# Side-chain replacements in a nanobody designed against RelE

The target was the bacterial addiction module toxin RelE: MRVIALSTLKACWENNQALMDAREPALAWYRHVQKANWSTPADVKRDFRNASILRDGRVVFNIAGNKYRLVVWINYAYRVVYIRFIGTHAQYDAIDAQTI

The starting nanobody, numbered sequentially along its chain, was: EVQLQASGGGLVQAGGSLRLSCAASGRTFSRSPIAWFRQAPGKEREFVTAIRSSGSRASYTDSVKGRFTISRDNAKNTVYLEMNSLKPEDTAVYYCATPDLRPPLIGFLPERMAYWGQGTQVTVSS

Structure prediction before any mutation:
């Protein structure tokens, strides 16, 4: 898959040193998704069992166990993953993953 | 564009309560999270709390959990911050803000907020 964008992930810990423990898990997620060939939500769920599948190509991933949430929009036809949100579990409570 | 107006600040004794309001105008209030930030003299603006567009869930910084409650009334385009058990360290100018939802969000960084209201002063005496 093409992931847009790595700079969005990096901004999570580059703007807040307290979030540095997100760096390695987020980069591991990024490297995996770059090599993945997802055609359906079932393919995503096979690779990431704890992912939440929402409507309209929206998916929520857990990063570093339950510490961080990553919200994406997936265009399966073009094999593109758009990053929409990254933050702590607490910050995720204040956003709507389906519409962000 | 969104215009925000924070109000309801004042002087209270420690242990007291205040209710802040953030009135919003513009097309996207009901689709956006609204956040409260505060800035004490000589300090950077810091995150306090935020509420999702539906009002169903909220996020709080640790220092205010259990003391502050955020809520929203989308029919009135208003967000409320109920502050209880106030401490002198809560003394600050309080701001409401909202992100632009077109770019991706990275937590609630002040640099990623698109629209800011004028602040309201909260002073907590010992």

All structures were computed rather than measured, and the effect of each change was inferred from a model's assessment of the interface.

## A58->Q + P104->D + F108->L

The combination A58->Q + P104->D + F108->L was predicted to be strongly deleterious. In the starting design, which served as the template, A58 in CDR2 only grazed target D93. In CDR3, P104 rested against target T8 and R84, and F108 lay across target Q91, A94 and I95. The variant could not be placed reliably on RelE. Losing a rigid proline or shrinking an aromatic side chain could each have hurt, but the effects could not be separated.

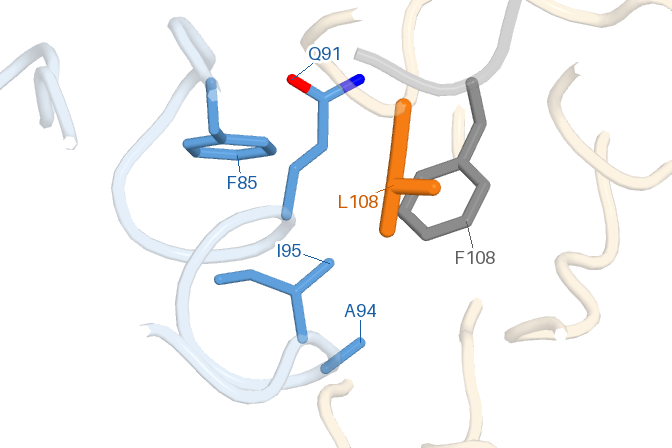
F108->L beside target F85, Q91, A94 and I95, with the old side chain in gray, the new one in orange and target residues in blue. The close-ups each come from a single predicted structure, whose polar contacts are dashed; only those that persist from model to model count as bonds in the text.

## R57->Y + P104->D + F108->H

Predicted affinity fell sharply with R57->Y + P104->D + F108->H. R57 in CDR2 had formed a salt bridge with target D93, which an uncharged tyrosine cannot do, and histidine offered a smaller, more polar ring than F108. Again no dependable complex emerged. The shared P104->D was a suspect, although both variants also altered position 108.

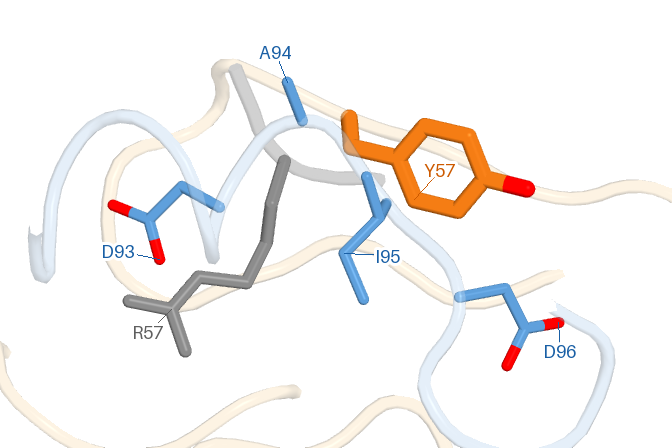
R57->Y with target D93, A94, I95 and D96.

## R52->F

On its own, R52->F was predicted to be severely damaging. This CDR2 arginine lay against target A94 and I95 and hydrogen-bonded to the backbone of D93 and I95, while its own main chain paired with A94. Carbonyls at the end of a helix make good partners for arginine's positively charged tip. Phenylalanine has no side-chain donors, which may explain why the model found no convincing placement.

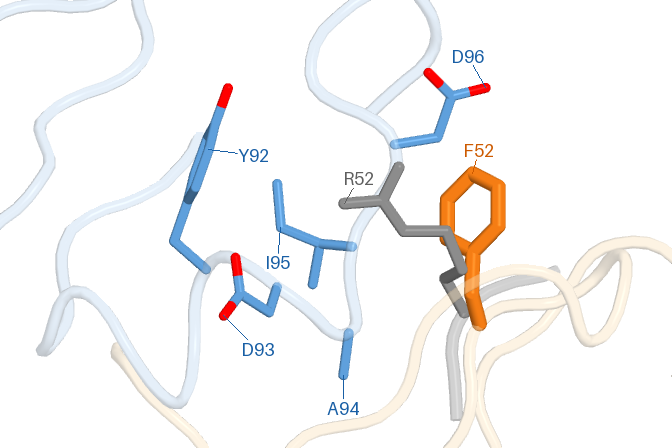
R52->F against the target segment from Y92 to D96.

## L105->G + G107->P + L109->M

The CDR3 variant L105->G + G107->P + L109->M was expected to be a much weaker binder. In the template, the main chain of L105 paired with R84 and I86 on a target strand, G107 also paired with I86, and the L105 side chain met target F85 and I100. G105 kept only the bond to R84. P107, which has no amide hydrogen to donate, lost the I86 bond and leaned on target F85 and I95 instead.

M109 gave up the leucine's contact with target N15. Elsewhere, binder I106 left target T8 and A11, and R52 lost its pairing with target A94. Disrupted strand pairing was a plausible cause, though no single replacement could be blamed.

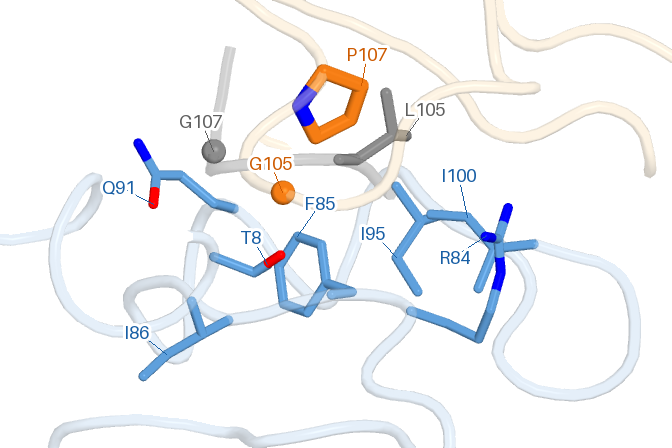
L105->G + G107->P near target R84, F85, I86, I95 and I100.

## L101->R

The predicted effect of L101->R in CDR3 was negative. Both leucine and arginine hydrogen-bonded to target R84 through their main chain, so the contacts did not explain the loss. An added positive charge near that target arginine might have been unfavorable.

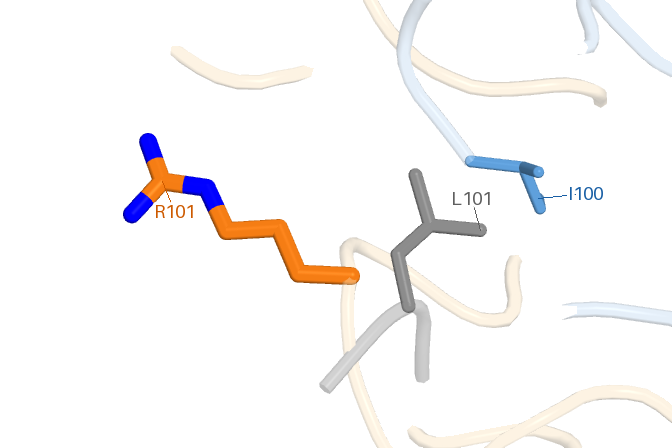
L101->R with target I100.

## R52->L

R52->L brought a large decrease in predicted affinity. Leucine still touched target A94 and I95 and reached D96, but the arginine's hydrogen bonds were gone, including its main-chain pairing with A94. Binder R57 picked up a bond to the backbone of target I95 without rescuing the variant. Nonpolar contact was apparently a poor substitute for the polar network.

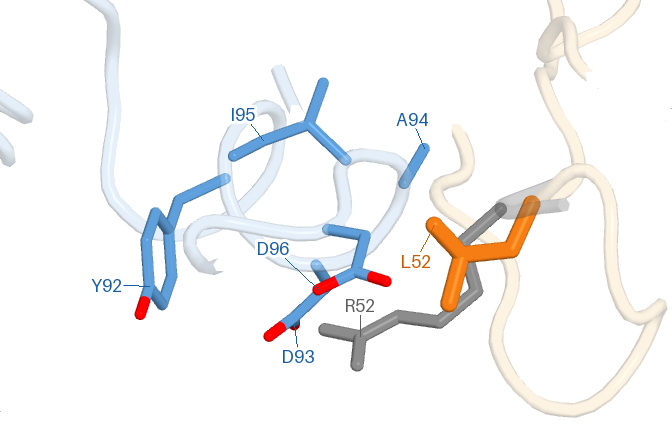
R52->L beside target Y92, D93, A94, I95 and D96.

## R52->S

R52->S was predicted to be deleterious, though less so than phenylalanine or leucine. Serine preserved the main-chain pairing with target A94 and some contact with I95, while binder R57 gained bonds to the backbone of target Y92 and D93. A small polar residue may have been easier to accommodate, but it did not reproduce arginine's side-chain hydrogen bonds.

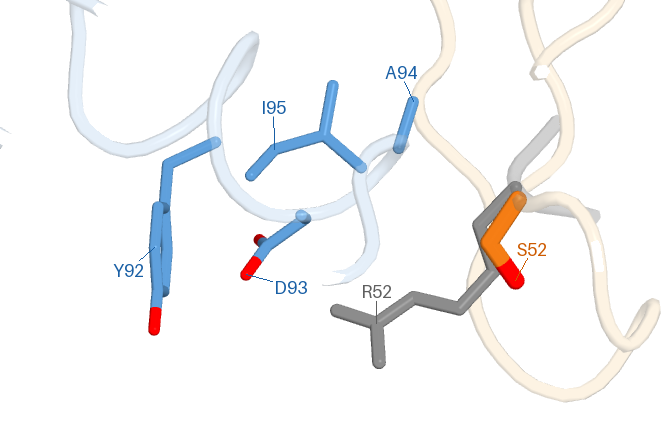
R52->S with target Y92, D93, A94 and I95.

## P104->R

With P104->R, the nanobody was expected to be a far weaker binder. Proline had sat against target T8 and R84, immediately before the stretch of CDR3 that paired with the target strand. The arginine variant had no trustworthy binding arrangement, so its contacts could not be read. Extra length, charge and backbone freedom were all possible causes.

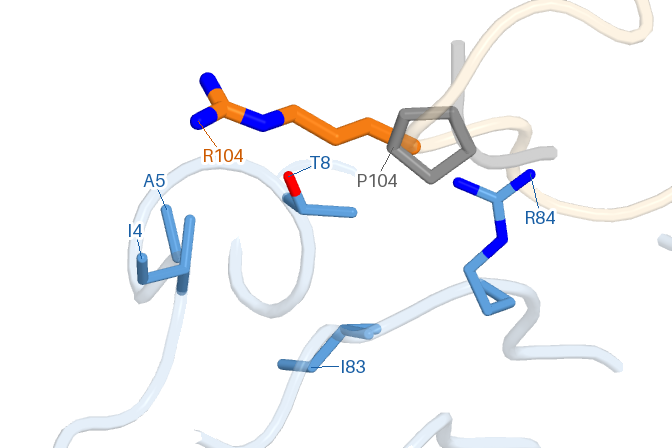
P104->R among target I4, A5, T8, I83 and R84.

## P104->L

P104->L was also predicted to be highly damaging. Leucine kept the position nonpolar, yet this variant too lacked a credible complex. Charge alone therefore could not account for the results at 104. More likely, proline's compact ring suited the space by target T8 and R84 and held the loop in shape for strand pairing.

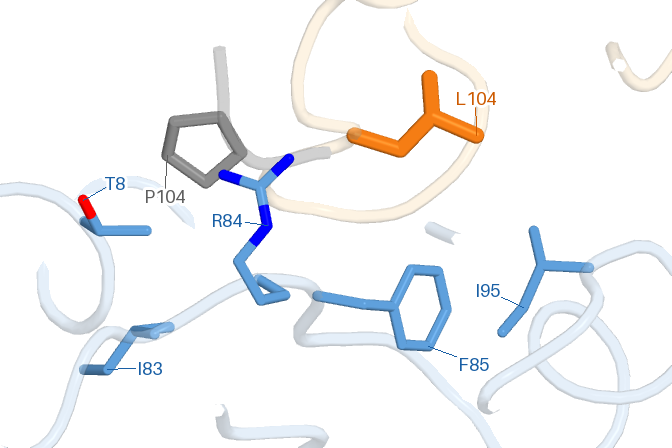
P104->L laid onto the template's pose, with target T8, I83, R84, F85 and I95.

## A114->G

A114->G was predicted to be beneficial, and the variant became the template. Neither residue at this position near the end of CDR3 made a persistent contact with RelE. Glycine permits backbone angles that alanine disfavors and may have let the loop settle better, but the contacts offered no explanation.

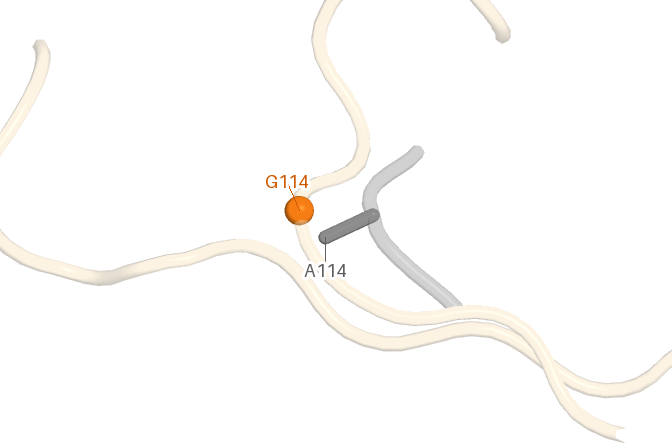
A114->G, with no target residue close enough to be drawn.

## P103->K

Predicted affinity increased with P103->K, which joined G114 in the template. Lysine, like the proline before it, only brushed target R84, and neighboring binder R102 actually lost its main-chain bond to that residue. No new contact accounted for the gain. Unlike the adjacent P104, this CDR3 proline proved replaceable.

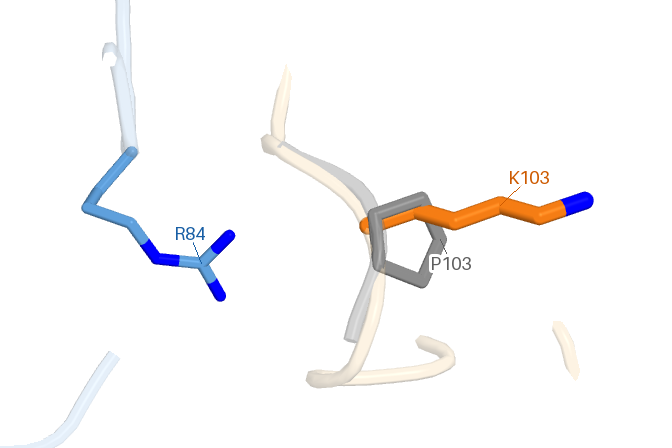
P103->K next to target R84.

## R52->S

Tried on the template carrying K103 and G114, R52->S again had a negative predicted effect. This time serine made only glancing contact with target A94 and I95 and retained none of the arginine's hydrogen bonds. Binder R57 reached the backbone of target I95, but the CDR3 changes had evidently not made R52 dispensable.

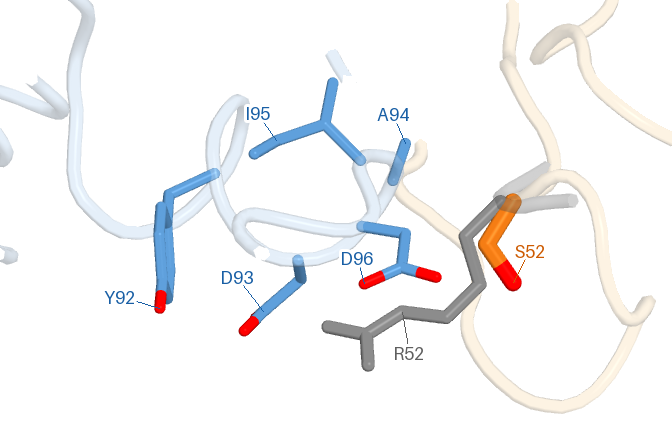
R52->S with the target segment from Y92 to D96.

## S32->T

S32->T in CDR1 was predicted to be neutral, and the template kept its serine. Neither side chain engaged the target consistently, so the indifference to an added methyl group was unsurprising.

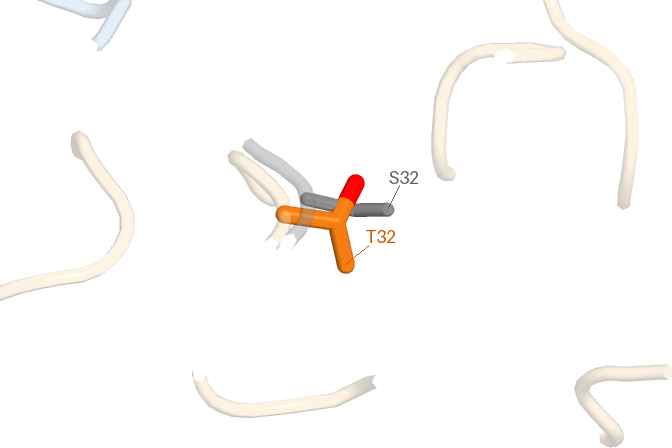
S32->T, with no target residue within drawing range.

## G107->L

The G107->L variant was expected to be a weaker binder. Leucine kept the main-chain pairing with target I86, added a backbone bond to Q91, and contacted target C12, L19 and G87. Binder P33 also met target I100, while L109 lost target N15. The extra contacts did not pay off, perhaps because a side chain here strained the loop or displaced its neighbors. The earlier proline-containing variant was also consistent with a preference for glycine.

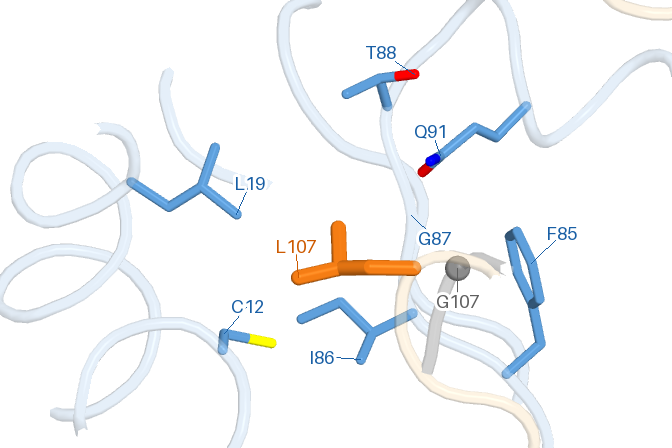
G107->L among target C12, L19, I86, G87 and Q91.

## I34->M + L105->I + L109->Y

Together, I34->M + L105->I + L109->Y were predicted to be advantageous, and all were carried into the template. Position 34 in CDR1 had no lasting target contact before or after. I105 maintained the pairing with target R84 and I86 and the contact with F85. It also reached target I100, a contact that leucine had made in the starting design but had since lost. Y109 exchanged contact with target N15 for a hydrogen bond to Q91.

Nearby, binder P104 gained target I83 and I106 lost target C12. A beta-branched isoleucine suits an extended backbone, and tyrosine adds a hydroxyl that leucine lacks. Either could have helped, as could an indirect effect of M34, but none was tested alone.

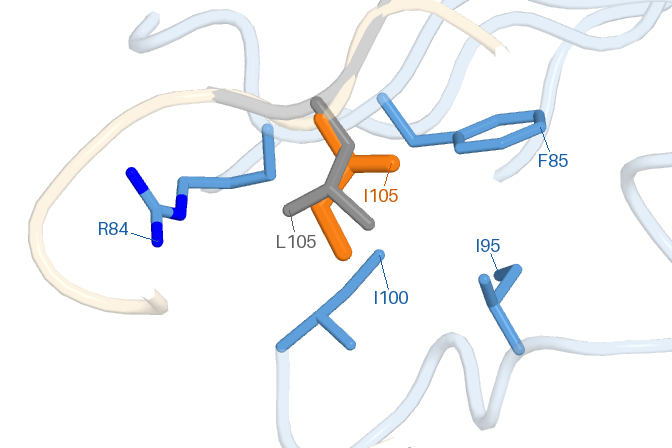
L105->I beside target R84, F85, I95 and I100.

## R112->D

The charge reversal R112->D in CDR3 was predicted to be strongly deleterious. Arginine had only skimmed target A11 and N15, whereas aspartate hydrogen-bonded to N15, and binder Y109 gained contact with target N16 and L19. These gains did not explain the result. Arginine may have supported the loop's conformation or charge balance, which an aspartate next to binder E111 could have upset.

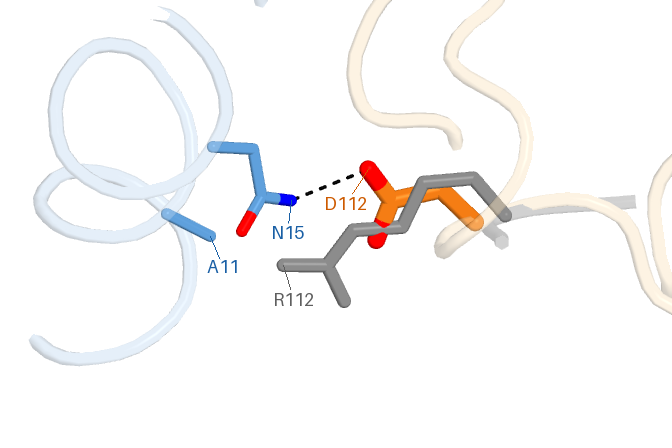
R112->D with target A11 and N15.

## I106->V

I106->V was predicted to be tolerated, with essentially no change, and isoleucine stayed in the template. The shorter valine kept contact with target A11 and I86 and traded T8 for C12, while binder Y109 picked up target N16. This site between the target's helix and strand seemed to accept either branched, nonpolar side chain.

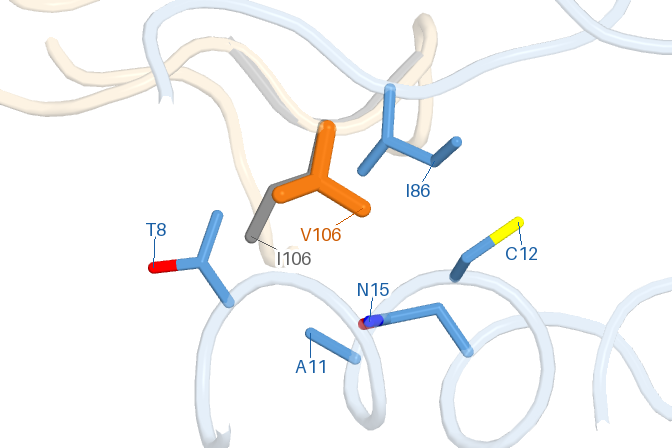
I106->V among target T8, A11, C12, N15 and I86.

## What the predictions favored against RelE

The best design carried I34->M + P103->K + L105->I + L109->Y + A114->G. It had a confidently modelled interface and was expected to be a much stronger binder than the starting nanobody.

Its sequence was: EVQLQASGGGLVQAGGSLRLSCAASGRTFSRSPMAWFRQAPGKEREFVTAIRSSGSRASYTDSVKGRFTISRDNAKNTVYLEMNSLKPEDTAVYYCATPDLRKPIIGFYPERMGYWGQGTQVTVSS

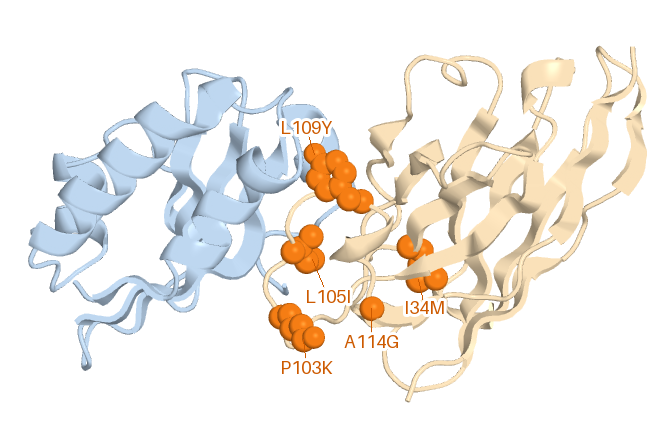
The final complex, with the target in pale blue, the binder in pale orange and side chains that differ from the start as orange spheres.

The predictions favored a CDR3 that paired its backbone with target R84 and I86 through binder positions 105 and 107. Around that pairing, they favored proline at 104, an aliphatic residue at 105 against target F85 and I100, isoleucine or valine at 106, and glycine at 107. F108 covered target Q91, A94 and I95, and Y109 hydrogen-bonded to Q91, although neither was tested in isolation.

In CDR2, the clearest predicted need was arginine at 52, bonding to the backbone of target D93 and I95. The R57 salt bridge to target D93 and the S59 bond to the backbone of target A90 supported this patch. Away from the main contacts, lysine at 103 and glycine at 114 were favored for reasons that remained unclear.

The predictions argued against replacing R52, especially with a hydrophobic residue, and against replacing P104, adding bulk at 107, or placing arginine at 101 or aspartate at 112. Additional contacts alone were a poor guide to predicted affinity, and the gains came in designs that left the strand pairing and the R52 network intact.